A nanobody against a BON domain-containing protein from Nitriliruptor

An arginine stands out from a helix of the target, a BON domain-containing protein from Nitriliruptor sp. Beside it, helical leucines and the aliphatic residues of a neighbouring loop and strand form a hydrophobic patch. The binder is a nanobody, numbered sequentially along its chain. All structures and outcomes here are computed, with effects on binding inferred from models of the complex rather than measured.

Target sequence: MTLPKGGRYEFHVTQRLTREAVEAFPGFAVASAPSGTVLLGHVRDDDELRDILSRMQRLRLSILDVHRLPDRPGGDQPGDADARHRSPPSPVR

Starting binder: QVQLQESGGGLVQPGGSLRLSCAASGSDFSSNMLGWYRQPPGKQREWVATITPIDATVYADSVKGRFAISRDNAKNTVYLQMNDLKPEDTAVYYCNAEDPGEESWGQGTQVTVSS

Structure prediction before any mutation:
């Protein structure tokens, strides 16, 4: 498969995830944060993005925020400094 | 069961703005995930925006930065503010409310963006 059309997304939820909840998001990296849990993963397209939101709702996860990260492999340009100077995300957002 | 009614569609010039409203009746939808979809002429319905019960908002790529979803739980209403409209935004816009195992749709409101 060539490069996917979608992008990398961070999902911030207020709950800590049970093992079952983590297993509902295969391929996502899951990390603790002061505000709850951050899930990071690749999302193919808008339809999959919407399906992920619906799955989080069914699991009763309270979604604080959703961010699309800059697309690096398919859109990379020489001298793209954004990733090299990226500050950690603010927990208050 | 929630019943949804869209309003606020119309004809607008490119670069213009419209605000769509979707009023709910029959039950409170403050715990629902609420959304807007659109069906352009001759195309399948596509997702536009979602607002969660705790007010996180998510947008399709084609509308990011131009559209804003919001809600007023006291009025049982969800809104879509559409700015910088383009001809490709022409579609019937539908409101959607989702709870686990249950989904409701409005009848749609036409938005036409034309010179």
């Amino acid at each position: 498969m060539t490069l996917p059309k979608g992008g990398r997304y961070e999902f911030h939820v207020t709950q800590r995830l049970t093992r079952e909840a983590v297993e509902a998001f295969p391929g996502f990296a899951v990390a603790s944060a002061p505000s709850g849990t951050v899930l990071l993963g690749h999302v193919r397209d808008d339809d999959e993005l919407r399906d992920i939101l619906s799955r989080m709702q069914r699991l009763r996860l309270s979604i604080l925020d959703v961010h699309r990260l800059p697309d690096r492999p398919g859109g990379d340009q020489p001298g793209d400094a954004d990733a090299r100077h990226r500050s950690p995300p603010s927990p208050v957002r | 069961q929630v019943q949804l009614q869209e309003s606020g569609g119309g004809l607008v010039q490119p670069g213009g703005s419209l605000r769509l409203s979707c009023a709910a009746s029959g039950s409170d939808f403050s715990s629902n995930m609420l959304g807007w979809y659109r069906q352009p002429p001759g195309k399948q319905r596509e997702w536009v925006a979602t607002i969660t019960p705790i007010d996180a908002t998510v947008y399709a790529d084609s509308v990011k930065g131009r559209f804003a979803i919001s809600r007023d739980n006291a009025k049982n209403t969800v809104y879509l503010q559409m700015n910088d409209l383009k001809p490709e935004d022409t579609a019937v816009y539908y409101c959607n409310a989702e709870d686990p195992g249950e989904e409701s749709w409005g009848q749609g409101t036409q938005v036409t963006v034309s010179s």

In the starting model that arginine, R50, forms a salt bridge with the binder's E98 and hydrogen bonds with its Y37 and T50. The binder's M33 and W47 lie against the helix, while its CDR2 residues T52, I54, A56 and V58 together cover the target's L49, L53, I63, L64 and V66. Each trial alters the best design so far, called the parent.

In trial 1, N32→L is likely a large improvement in predicted binding. This CDR1 residue only grazes the target's Q57 before and after, so direct contacts do not explain the gain. Leucine may instead influence the shape of the loop. The mutation is carried forward.

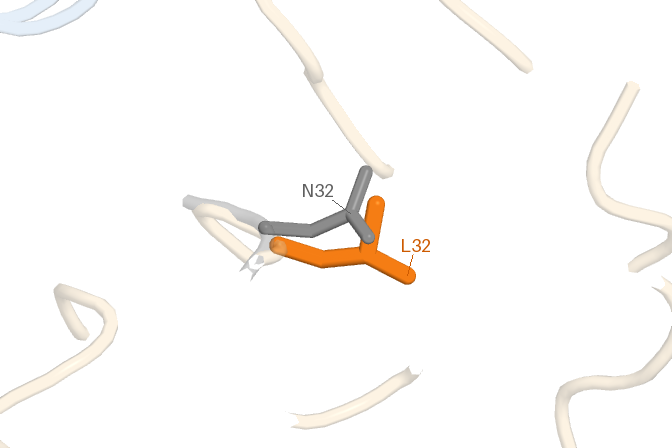
N32→L, with the old binder laid onto the new pose, has the old side chain in gray and the new in orange, while target residues, blue in the close-ups, are too distant to appear. Only one of the repeated predictions is pictured each time, with dashes for its possible hydrogen bonds; only those that persist from model to model count as bonds in the text.

Provided T50→L and T57→W are present, as in trial 2, the binder's hold is predicted to loosen greatly. In the parent's CDR2, T50 hydrogen-bonds to the target's R50 and rests on L53, while T57 has no lasting contact. The variant cannot be placed reliably. Added bulk may be responsible, but neither mutation is tested alone, and both are dropped.

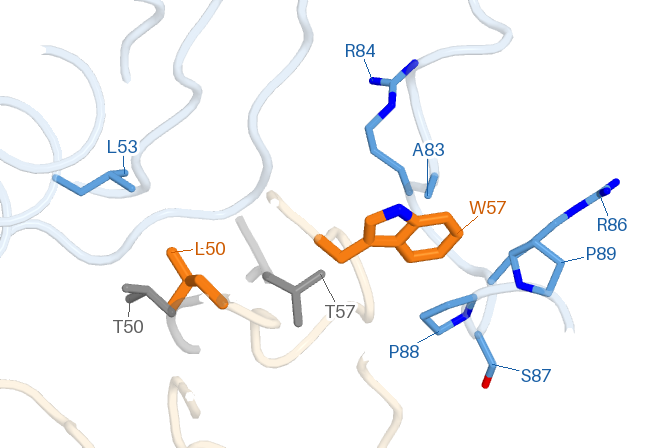
T50→L and T57→W are shown with target residues including L53, R84 and R86.

With T50→V and I54→G applied in trial 3, modelled binding is sharply reduced. Valine lacks the hydroxyl that bonded to the target's R50 and scarcely reaches L53. Glycine removes a CDR2 side chain that lay against the target's S62, I63 and L64, leaving a glancing contact with I63. Either loss could matter, and the parent stays.

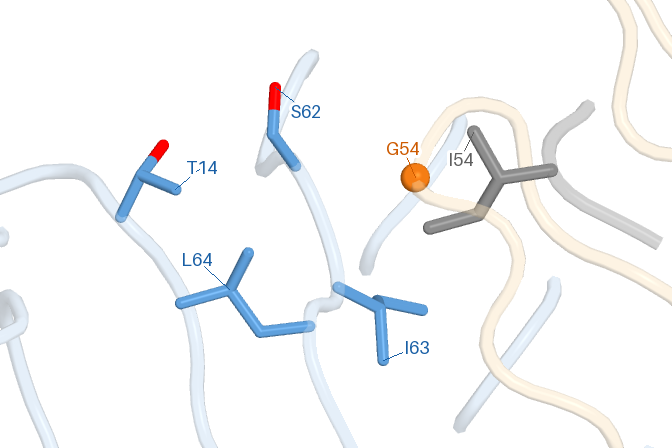
I54→G is shown with the target's T14, S62, I63 and L64.

Upon A56→V and T57→K in trial 4, the complex is expected to form far less readily. Valine keeps alanine's contacts with the target's I63 and L64 and adds D65, while lysine finds no steady partner. Elsewhere, the binder's T50 and T52 lose their hydrogen bonds, and its P100 leaves the target's Q57. The interface seems to shift, through either mutation or both, and the pair is discarded.

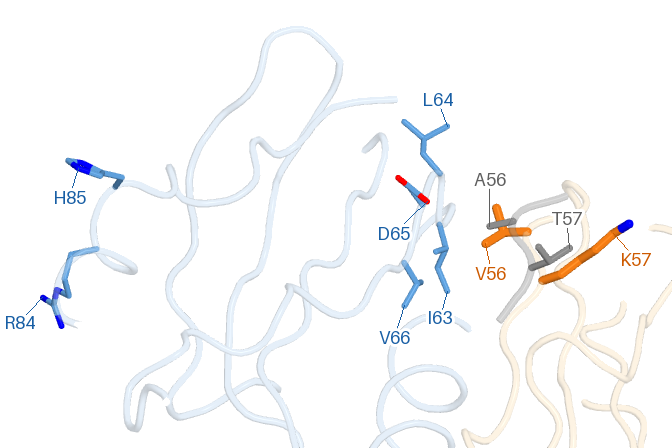
A56→V and T57→K are shown with target residues including I63, L64, D65 and V66.

In trial 5, T57→G with P100→G is likely a wash for predicted binding. Binder position 57 still has no steady contact. In CDR3, proline's packing against the target's Q57 and R60 gives way to a hydrogen bond from the glycine backbone to Q57, and the binder's E103 gains a salt bridge with R50. Gains and losses may cancel, and the parent is retained.

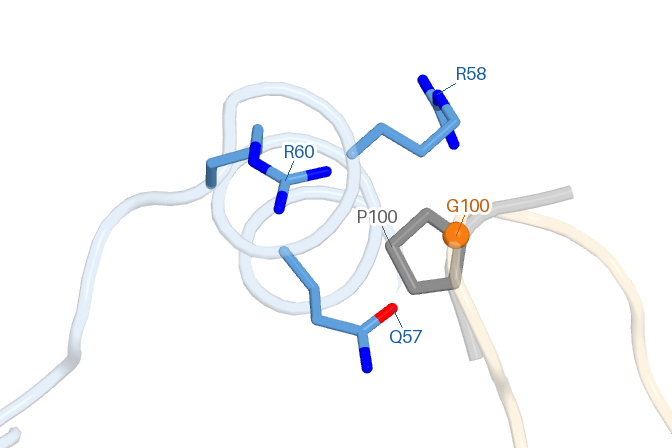
P100→G is shown with the target's Q57, R58 and R60.

Provided T52→Q and E98→Q are present, as in trial 6, the modelled hold loosens markedly. The parent's T52 touches the target's I63 and bonds to its backbone. Its E98, in CDR3, pairs with R50 and hydrogen-bonds to S54 and Q57. Glutamine lengthens the first side chain and neutralises the second, but the model gives no dependable pose to show which matters. Neither is kept.

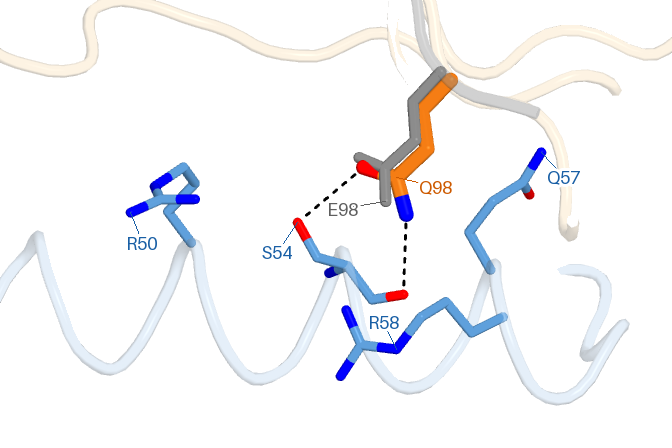
E98→Q is shown with the target's R50, S54, Q57 and R58.

With M33→H and N96→W applied in trial 7, predicted binding is greatly reduced. The flexible M33 of CDR1 lies on the target's L53 and Q57, and N96 of CDR3 just brushes R50. Rigid rings may fit poorly against the helix, although the variant's placement is too uncertain to confirm this. The parent stands.

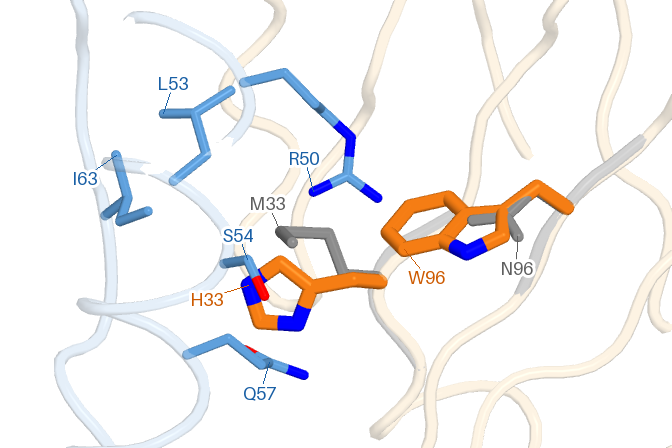
M33→H and N96→W, laid onto the parent's pose, are shown with the target's R50, L53, S54, Q57 and I63.

Upon A56→V and E98→L in trial 8, the complex is predicted to form more readily. V56 covers the target's I63 and L64, as alanine did. L98 gives up the salt bridge to R50 and the hydrogen bond to S54, lying against S54 and Q57 while keeping its backbone bond to Q57. The binder's Y37, T50 and T52 lose their hydrogen bonds, but Y37 now leans on the target's R50, and E103 pairs with the target's R58.

Nonpolar packing and the new salt bridge apparently outweigh the lost bonds, perhaps because burying glutamate means stripping away its water. Both mutations are carried forward, with the credit shared. Since V56 is acceptable here, the setback in trial 4 may reflect K57 or the different surroundings.

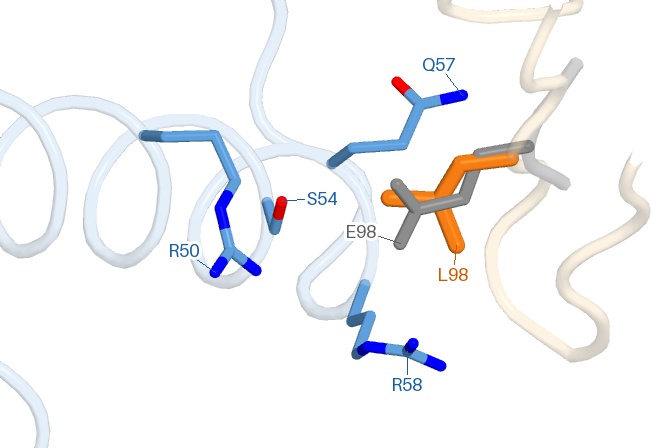
E98→L is shown with the target's R50, S54, Q57 and R58.

In trial 9, T50→Y with P53→L is likely a large setback for modelled binding. The parent's T50 sits on the target's L53, and its P53 skims Q57. The variant has no trustworthy pose. Tyrosine may crowd the helix, or CDR2 may miss the constraint of proline. Both mutations are dropped.

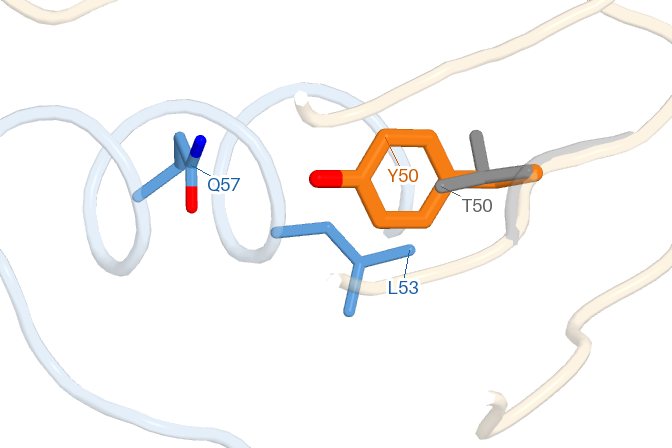
T50→Y, laid onto the parent's pose, is shown with the target's L53 and Q57.

Provided Y59→N is present, as in trial 10, the binder's hold is expected to loosen. Neither residue at this CDR2 position touches the target steadily, so contacts offer no explanation. The aromatic ring may support the binder's own structure, and it is retained.

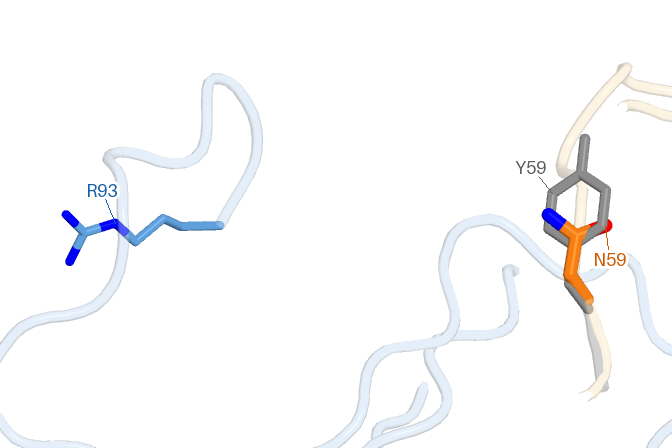
Y59→N is shown with the target's R93.

With V56→E and E103→L applied in trial 11, computed binding is much reduced. Glutamate puts a charge where valine met the target's hydrophobic I63 and L64, near the acidic D65. Leucine removes the CDR3 charge that paired with the target's R58. Either could explain why no reliable pose emerges, and the parent stays.

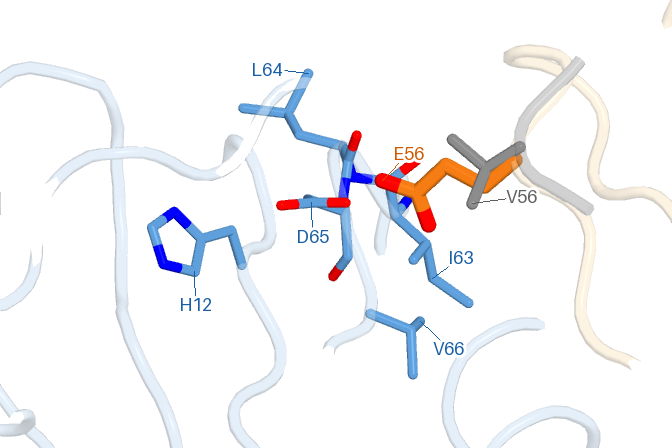
V56→E, laid onto the parent's pose, is shown with the target's H12, I63, L64, D65 and V66.

Upon T52→I and L98→Y in trial 12, the complex is predicted to form much less readily. The parent's T52 fits against the target's I63, and its L98 against S54 and Q57. Both replacements are larger and may overfill these spaces, though the new contacts are uncertain. Neither is adopted.

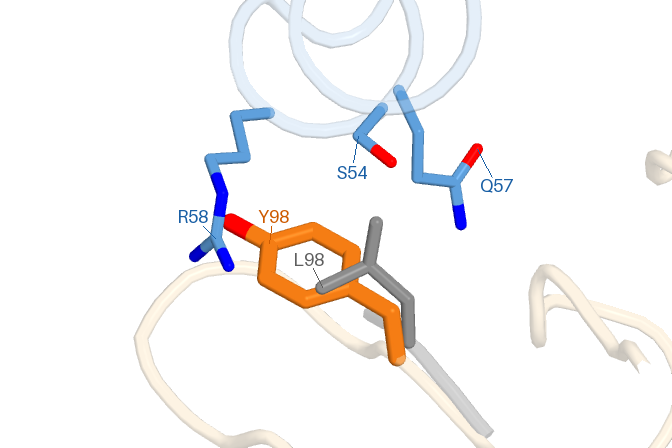
L98→Y, laid onto the parent's pose, is shown with the target's S54, Q57 and R58.

In trial 13, V56→A with P100→S is likely a severe setback for predicted binding. Alanine offers less surface to the target's I63 and L64, and serine replaces a ring that rested on its R58 and R60. The variant lacks a convincing pose. Earlier designs accommodate alanine at 56 and glycine at 100, so the cost may depend on the combination. The parent is unchanged.

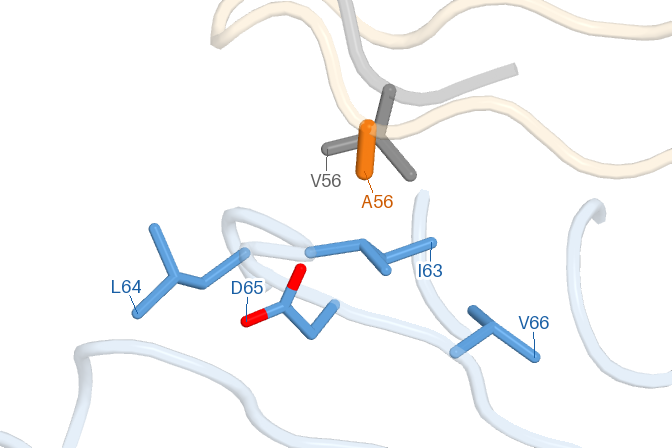
V56→A is shown with the target's I63, L64, D65 and V66.

Provided Y59→E and L98→M are present, as in trial 14, the predicted hold loosens greatly. The binder's Y59 has no steady contact to lose, whereas its L98 lies on the target's S54 and Q57. The model cannot place the variant with confidence. Loss of the ring or methionine's greater flexibility could be responsible, and both mutations are discarded.

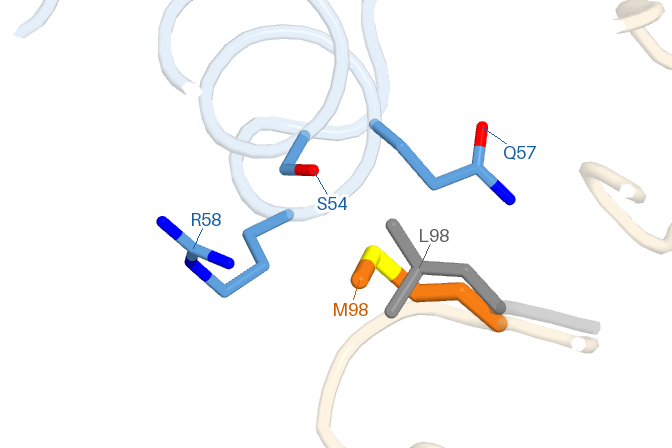
L98→M is shown with the target's S54, Q57 and R58.

With Y59→R and D99→S applied in trial 15, modelled binding is strongly reduced. Binder position 59 remains without a steady partner, and position 99 in CDR3 only grazes the target's Q57 either way. The contacts leave the loss unexplained, although it fits a structural role for Y59. The parent stands.

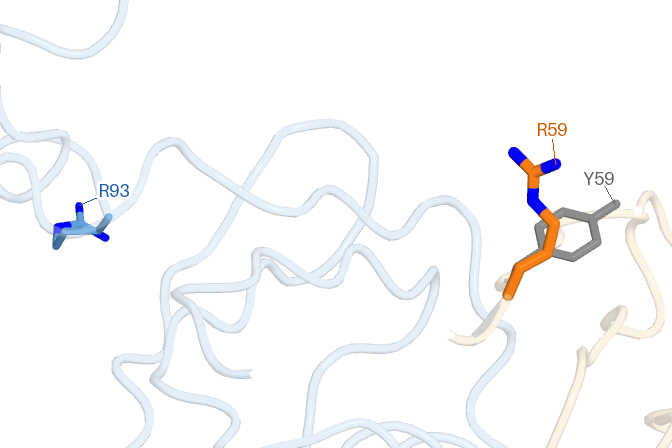
Y59→R is shown with the target's R93.

Upon P53→I in trial 16, the complex is expected to form far less readily. Proline hardly touches the target's Q57, yet replacing it alone leaves no dependable pose. Its value probably lies in shaping CDR2 so that its neighbours meet the target, and it is kept.

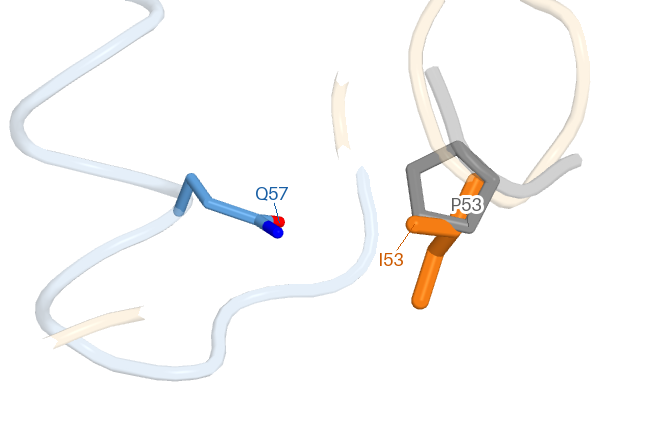
P53→I, laid onto the parent's pose, is shown with the target's Q57.

In trial 17, D99→S with G101→D is likely an improvement in predicted binding. Serine brushes the target's Q57, as aspartate did, and also R58. D101 forms a salt bridge with the target's R60, where glycine had no steady contact. In effect, a negative charge moves along CDR3 to a place where it has a partner. That plausibly explains the gain, although neither mutation is isolated. Both are kept.

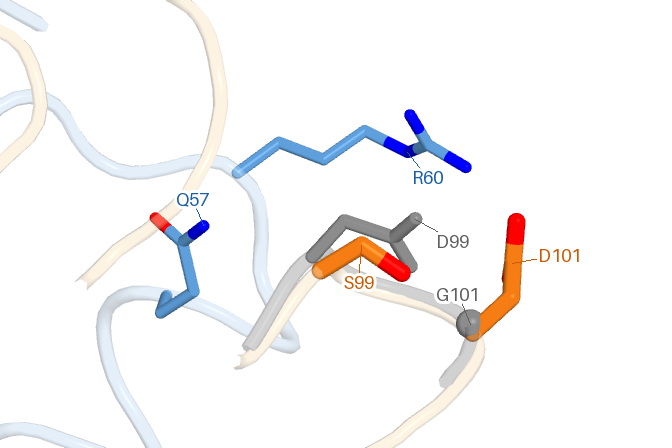
D99→S and G101→D are shown with the target's Q57 and R60.

The best design overall carries N32→L, A56→V, E98→L, D99→S and G101→D. Its interface is modelled with confidence, and it is predicted to bind far better than the starting binder.

Final binder: QVQLQESGGGLVQPGGSLRLSCAASGSDFSSLMLGWYRQPPGKQREWVATITPIDVTVYADSVKGRFAISRDNAKNTVYLQMNDLKPEDTAVYYCNALSPDEESWGQGTQVTVSS

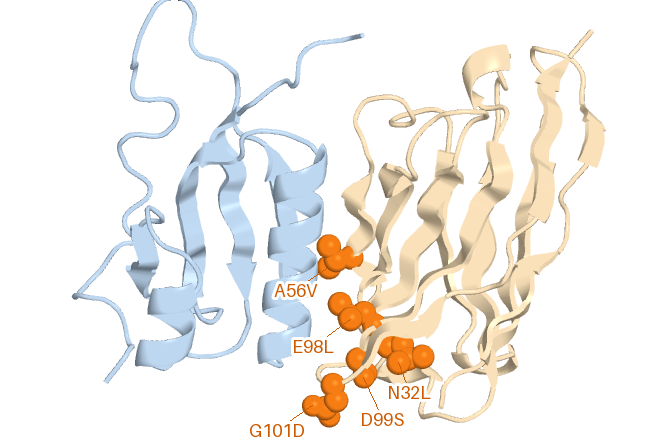
The final complex has the target in pale blue and the binder in pale orange, with side chains that differ from the start as orange spheres.

Against this target, the predictions favor a largely nonpolar face with acidic residues at its edge. The binder's M33, Y37, W47, a compact T50 and L98 cover the helix, where the target's R50 can be met by aromatic packing without a salt bridge. A small T52 and the aliphatic I54, V56 and V58 cover the patch around the target's I63, L64 and V66. The backbones of binder residues 31 and 98 hydrogen-bond to the target's Q57, while P100 rests on its R58 and R60 and an aspartate at 101 pairs with R60.

The predictions also favor the binder's L32, P53 and Y59, despite their having little or no target contact. They argue against replacing that proline or tyrosine and, more tentatively because the mutations come in pairs, against extra bulk at binder positions 50 and 52, aromatic rings at 33, 96 and 98, glycine at 54 and a negative charge at 56.